Designing a minibinder against TrbI

The target is TrbI, a type-F conjugative transfer system protein from Enterobacteriaceae.

Target sequence: MATFILVSQLVMTMAGWGYLKVTTPEIVVFDMKGTIDLFKEQSARQSLDEEKAQRLTRRFNTALTDSLGDWQSSHNAILLVKPAVISEQTDITQEIRADIARRMQEGQ

Starting binder: SLEELKEELREVAKRFAKREGWKIESIEFEYREGAPPVYTFQVTVEDGDDVYPIATVFVNTEEQFEAALRKILEVLEAKLA

The two are predicted to dock like this:
């Protein structure tokens, strides 16, 4: 099963929240690959059948997309994946991962 | 100019993806009219069987957009150095 982050959903979400900020955009870092890999590892431990695994993956993708979309729509920021930046940038990975976990728990 | 910046950023993004071993899936620049208008930039890569964005910009003014693209270019060029 391919695990994809659907970028078009992110853009549509952000368009509904966009408003002018006068400050210079700030770069933030998110460990996208590490987050996807963590989810794959955790889901593999559950020994789910294919149908349950697909539902869990869809819930994860939705939670990830919504969390990132909500964060970016409230900030005038550039999001880069972790390999693209030097380690001194603001890293939102743990904040987003916690928010994903919360969203997935609420959707049960 | 903004168009020259976009072309330079495309080239640098391709070089960065190649260095990381990623295949470029898309590089998109978009303007959407509205209240407020939206300027977006996004680079998506294929990393094995995963497809995900490595850079995204979402801003409401051309000035912010140009500033964001210049910052991304600076960061990627510094990483490639």
């Amino acid at each position: 099963m391919a695990t994809f982050i659907l970028v078009s959903q992110l853009v549509m979400t952000m368009a509904g929240w966009g408003y002018l900020k006068v400050t210079t955009p700030e770069i933030v870092v998110f460990d996208m690959k590490g987050t996807i890999d963590l989810f794959k590892e955790q889901s593999a431990r559950q020994s789910l059948d294919e149908e349950k695994a697909q539902r869990l993956t869809r819930r994860f993708n939705t939670a990830l997309t919504d969390s990132l979309g909500d964060w970016q729509s409230s900030h005038n920021a550039i999001l880069l994946v972790k390999p693209a930046v030097i380690s001194e940038q603001t890293d939102i990975t743990q904040e987003i991962r916690a928010d994903i976990a919360r969203r997935m728990q609420e959707g049960q | 100019s903004l168009e020259e910046l976009k072309e330079e950023l495309r080239e640098v993004a391709k070089r960065f993806a190649k260095r990381e071993g990623w295949k470029i899936e898309s590089i998109e620049f978009e303007y959407r009219e509205g209240a407020p208008p939206v300027y977006t930039f996004q680079v998506t890569v294929e990393d094995g069987d995963d497809v995900y964005p490595i850079a995204t910009v979402f801003v409401n003014t051309e000035e912010q957009f140009e500033a964001a693209l210049r910052k991304i270019l600076e960061v990627l060029e510094a990483k490639l150095a």

Every structure and binding outcome here is an in silico prediction, not a measurement.

1. D50Y and Y52E, both in the binder's third strand, together rank worse than the starting design. The pair moves an aromatic ring from position 52 to 50 and a negative charge the other way. Neither design settles convincingly on the target, so there are no dependable contacts to explain the difference. The starting design remains the incumbent.

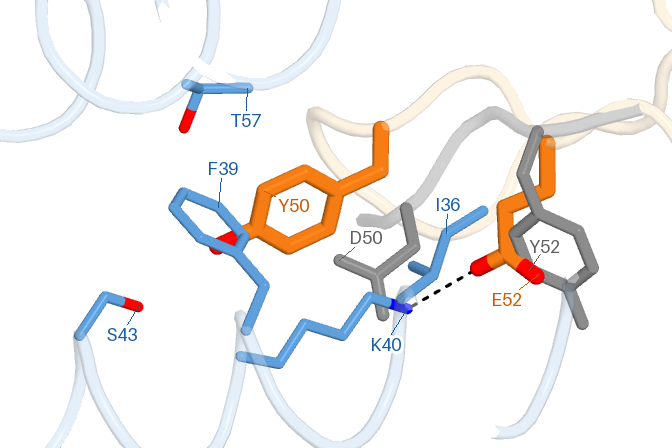
D50Y and Y52E near target Ile36, Phe39 and Lys40, with the old binder laid onto the new pose, old side chains gray, new ones orange and target residues blue. Here and below, any dashes link polar atoms that lie close in one sampled model; the text counts only contacts that most of the models share.

2. F58Q, farther along that strand, is predicted to strengthen binding. With Phe58 the binder's placement is uncertain; with Gln58 it is well defined, and the new amide hydrogen-bonds to the target's Ser73. A phenyl ring cannot make that bond, which may be part of the benefit. This variant becomes the incumbent.

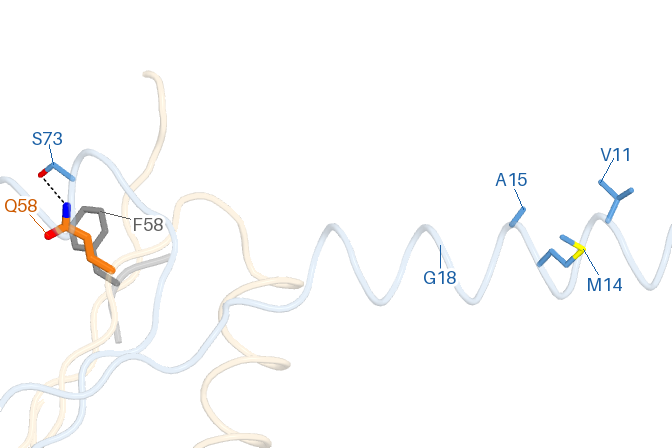
F58Q with target Ser73, Met14, Ala15 and Gly18.

3. With Y52I in the third strand and A78W in the second helix, computed binding goes down sharply. In the incumbent, Tyr52 lies against the target's Met32 and Ile36, while Ala78 only grazes the target's Ile86. The variant has no reliable placement. Losing the broad ring could be responsible, as could finding room for tryptophan, and both changes are dropped.

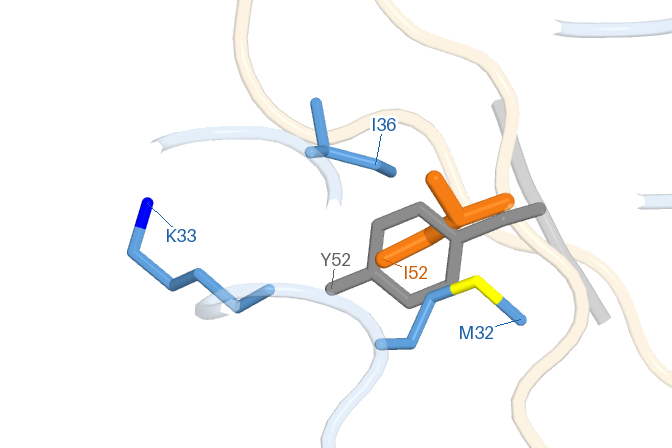
Y52I with target Met32, Lys33 and Ile36.

4. T56M, in the third strand, leaves predicted binding about level. The main chain here hydrogen-bonds to the target's Gln72 and pairs with the backbone of its Leu79, and both interactions survive. Methionine gives up threonine's side-chain bond to Gln72 but rests against Leu79, and the binder's Gln58 now touches Gln72. The added packing may offset the lost polar bond. Thr56 stays.

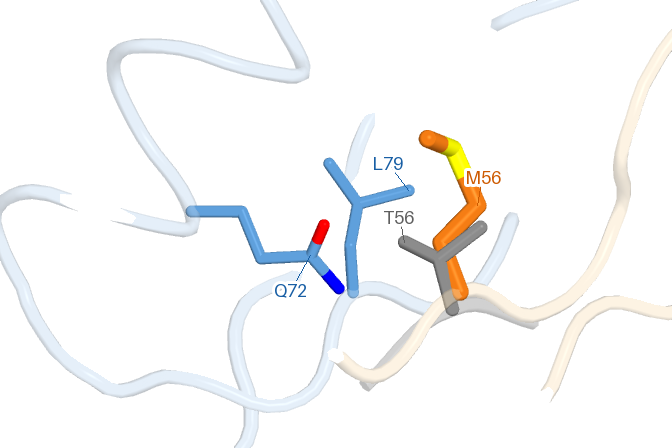
T56M with target Gln72 and Leu79.

5. D47S, in the second strand, underperforms in silico. Asp47 forms a salt bridge with the target's Lys33, whereas the short, neutral serine finds no lasting partner. The binder's Asp50 also ceases to sit near the like-charged target Asp37, but any relief appears too small to pay for the lost bridge. Asp47 is kept.

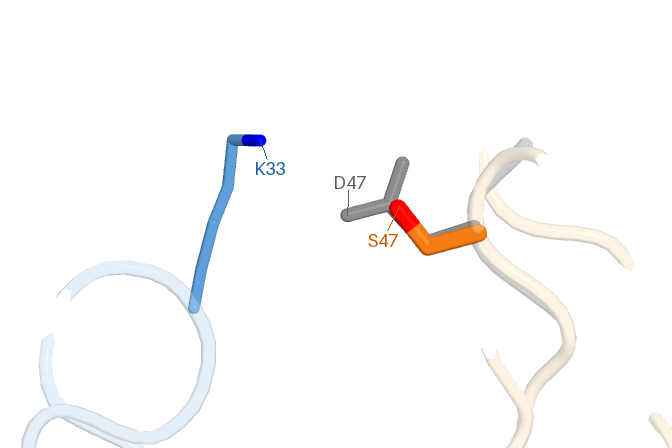
D47S with target Lys33.

6. The predicted effect of A55E with A68L is strongly negative. Ala55, in the third strand, just brushes the target's Leu79 and Leu80, and Ala68, in the second helix, fits against the target's Pro25 and Ile78. After the changes the binder no longer docks convincingly. A charge beside leucines and extra bulk in a snug spot are both plausible causes, and both alanines stay.

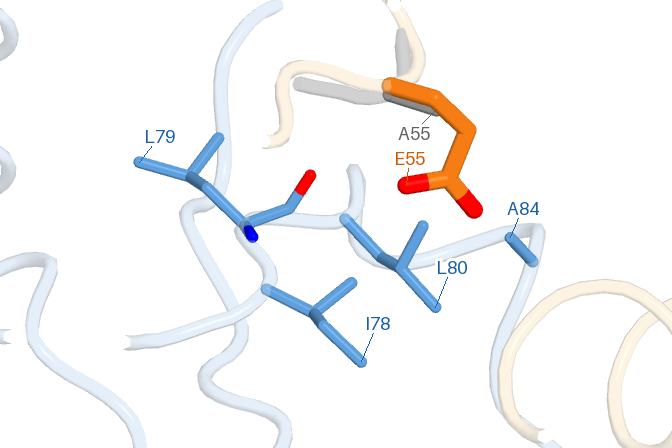
A55E with target Ile78, Leu79, Leu80 and Ala84, the variant laid onto the earlier design's pose.

7. D50S with I54F, both in the third strand, ranks far worse. Asp50 bridges to the target's Lys33 and Lys40, despite lying near its Asp37. Ile54 meets the target's Val81 through both backbone pairing and side-chain packing. The variant removes the charge, replaces a branched side chain with a rigid ring, and cannot be placed with confidence. Either change could be to blame; neither is kept.

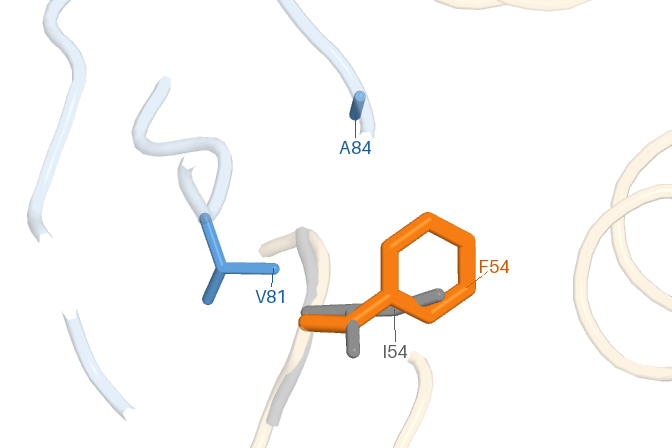
I54F with target Val81 and Ala84.

8. V57N, in the third strand, is predicted to weaken binding. Both residues contact the target's Ile78, but a polar amide is probably a poorer partner for that hydrocarbon than valine. Elsewhere, the binder's Asp47 loses its bridge to target Lys33, while its Tyr52 and Thr56 gain contact with target Lys33 and Leu79, respectively. The incumbent stands.

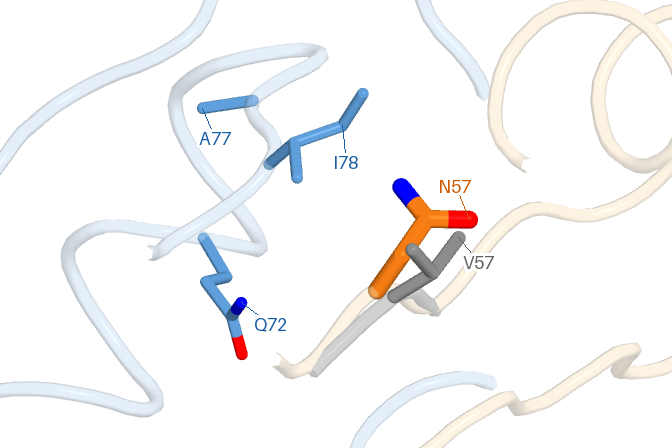
V57N with target Gln72, Ala77 and Ile78, the old binder laid onto the new pose.

9. Computed binding goes down with I54V and V57A. Val54 still pairs with and leans on the target's Val81, and Ala57 still reaches the target's Ile78, although the binder's Lys79 loses its packing against target Ile86. Both changes trim carbon from the strand, so looser hydrophobic packing is a reasonable inference. The larger residues stay.

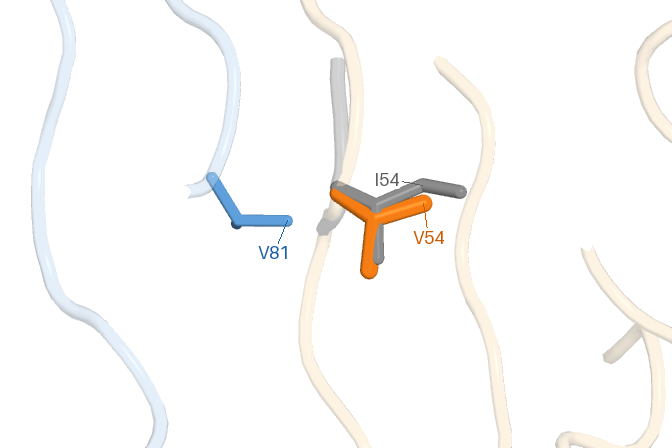
I54V with target Val81.

10. V59T in the third strand and K79E in the second helix together underperform in silico. Val59 lightly touches the target's Pro25 and Asn76, while threonine makes no persistent contact. Lys79 hydrogen-bonds to the backbone of target Pro83 and lies against Ile86; glutamate instead lies against target Val85 and bonds to the Ile86 backbone. The whole binder shifts, its Thr56 gaining contact with target Leu79 and its Lys71 leaving target Ile78. The loss cannot be pinned on either change, and both are discarded.

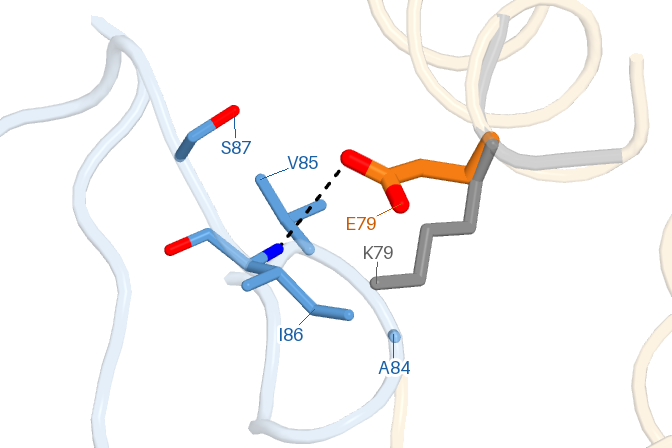
K79E with target Ala84, Val85, Ile86 and Ser87, the old binder laid onto the new pose.

11. E20M with T56N outperforms the incumbent in silico. In the first helix, Glu20 hardly reaches the target's Pro83, whereas methionine settles against it, a natural match for proline's nonpolar ring. Asn56 preserves threonine's hydrogen bonds to target Gln72 and the backbone pairing with target Leu79. The methionine contact is the visible difference, but neither change is tested alone. Both carry forward.

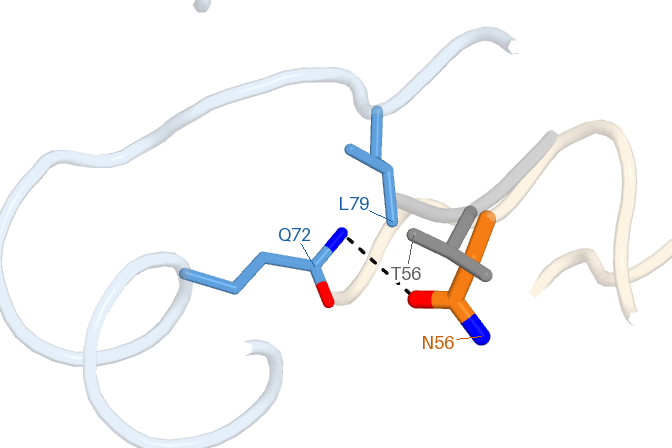
T56N with target Gln72 and Leu79.

12. I54Y has a strongly negative predicted effect. The backbone still pairs with the target's Val81, but tyrosine loses the side-chain packing that isoleucine supplies. Nearby, the binder's Tyr52 comes off target Ile36 and its Asp50 moves against that residue. The ring seems to fit poorly and disturb its neighbours, so Ile54 stays.

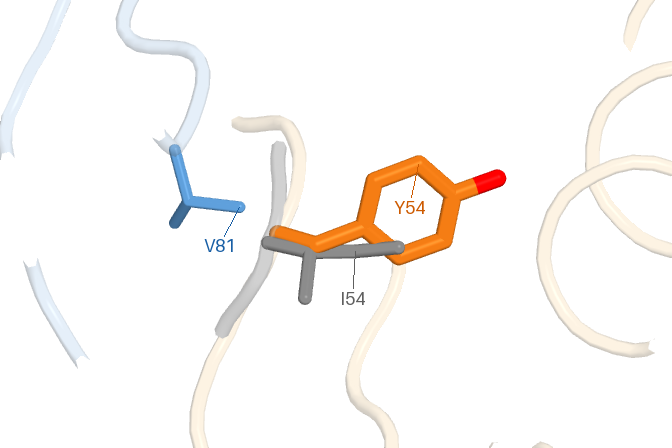
I54Y with target Val81.

13. With I54M and N56I, computed binding falls steeply. Met54 retains both kinds of contact with the target's Val81, which the binder's Trp22 and Tyr52 now touch as well. Ile56 keeps the main-chain bonds but exchanges the side-chain bond to target Gln72 for packing against Gln72 and Leu79. A similar exchange was neutral in variant 4, so the contacts do not readily explain so large a drop. The incumbent is unchanged.

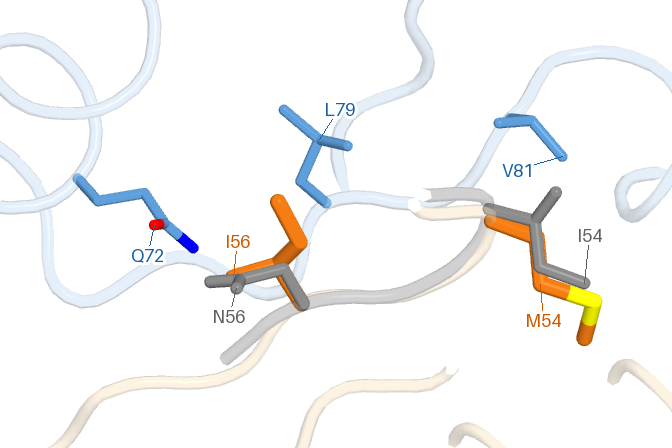
N56I and I54M with target Gln72, Leu79 and Val81.

14. L73K and K79V, both in the second helix, rank about even with the incumbent. Position 73 has no stable contact with the target as either residue. Val79 gives up lysine's bond to the target's Pro83 backbone and adds Val85 to its packing against Ala84 and Ile86. The binder's Phe16 and Leu76 gain contact with target Pro83 and Ala84, respectively, and its Lys71 trades a bond to the target's Pro25 backbone for packing on Ile27. Gains and losses may cancel, and neither change is adopted.

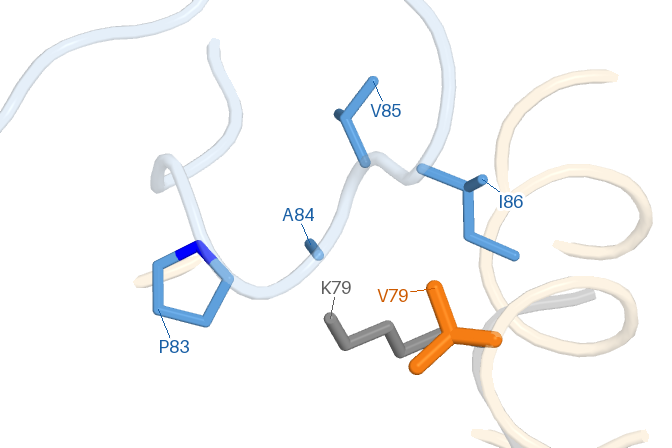
K79V with target Pro83, Ala84, Val85 and Ile86.

15. A68E, in the second helix, ranks far worse. Ala68 sits against the target's Ile78, and with glutamate there the binder has no trustworthy placement. A longer, charged side chain probably cannot be accommodated on this nonpolar surface. The leucine in variant 6 is consistent with a size limit, though it came with another change. Ala68 is retained.

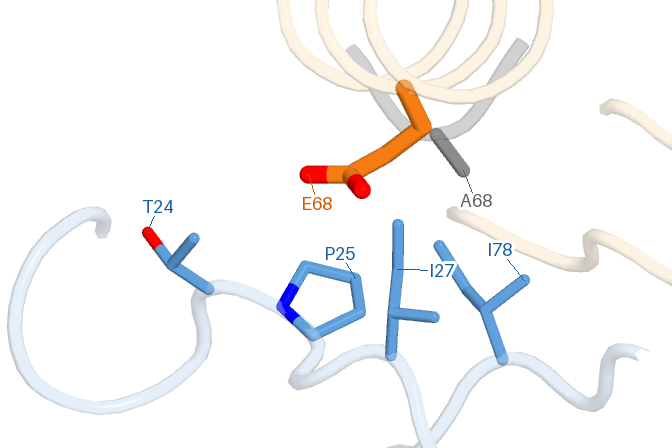
A68E with target Thr24, Pro25, Ile27 and Ile78.

16. V75S with K79V, both in the second helix, is predicted to strengthen binding. Val75 rests on the target's Leu80 and Val85; serine instead hydrogen-bonds to the backbone of target Ala84. Val79 leaves behind lysine's contacts with target Pro83 and Ile86 and lies against Ala84 and Val85. The binder's Phe16 and Leu76 again meet target Pro83 and Ala84. Since K79V also appeared in the neutral variant 14, serine may make the difference, although L73K could have masked a benefit there. Both changes are kept.

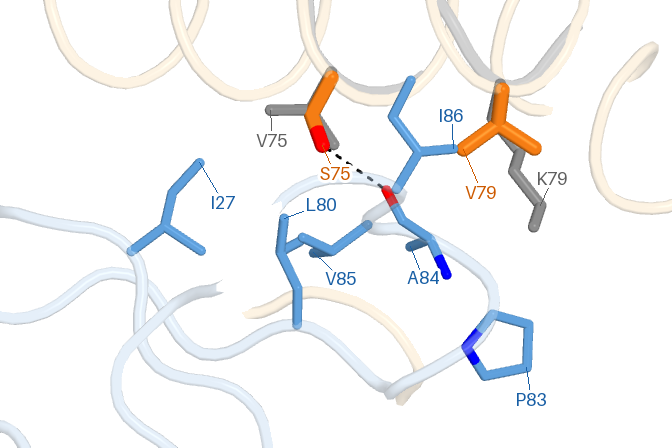
K79V and V75S with target Leu80, Pro83, Ala84, Val85 and Ile86.

Variant 16 is the best design overall. It carries E20M, T56N, F58Q, V75S and K79V, ranks far better than the start, and has a confidently predicted interface.

Final binder: SLEELKEELREVAKRFAKRMGWKIESIEFEYREGAPPVYTFQVTVEDGDDVYPIANVQVNTEEQFEAALRKILESLEAVLA

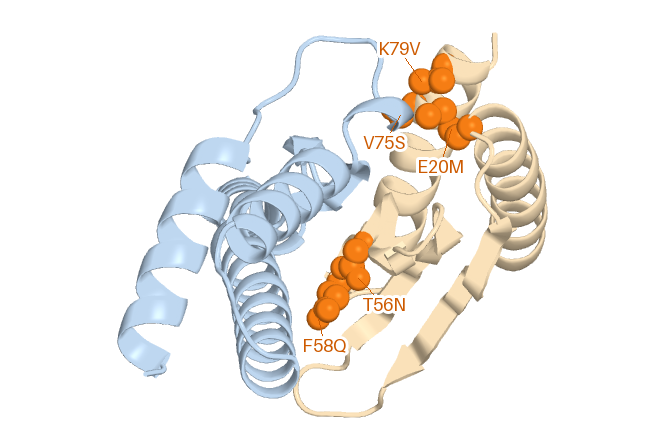
The final complex, with the target pale blue, the binder pale orange and side chains that differ from the start as orange spheres.

The predictions favor a binder whose third strand pairs, at positions 54 and 56, with the backbone of the target's Val81 and Leu79. Isoleucine is preferred at 54, where every variant with a replacement ranks worse, though only tyrosine is tested alone. Position 56 suits asparagine or threonine, which bond to target Gln72, and tolerates methionine. Glutamine is favored over phenylalanine at 58, although its bond to target Ser73 is not evident in the final model.

Around the target's Ile78 and Leu80, the modelled interface relies on nonpolar side chains, namely the binder's Val57, Ala68 and Ile72. The target's Pro83, Ala84 and Val85 are covered by the binder's Phe16, Met20, Leu76 and Val79, with Ser75 supplying a hydrogen bond to the target backbone. On the target helix bearing Met32, Lys33, Ile36 and Lys40, the predictions favor the binder's acidic Asp47 and Asp50 opposite the lysines and its Tyr52 against the hydrophobic pair. They argue against removing those charges, putting a ring at 54, making 57 polar, or placing a large or charged residue at 68.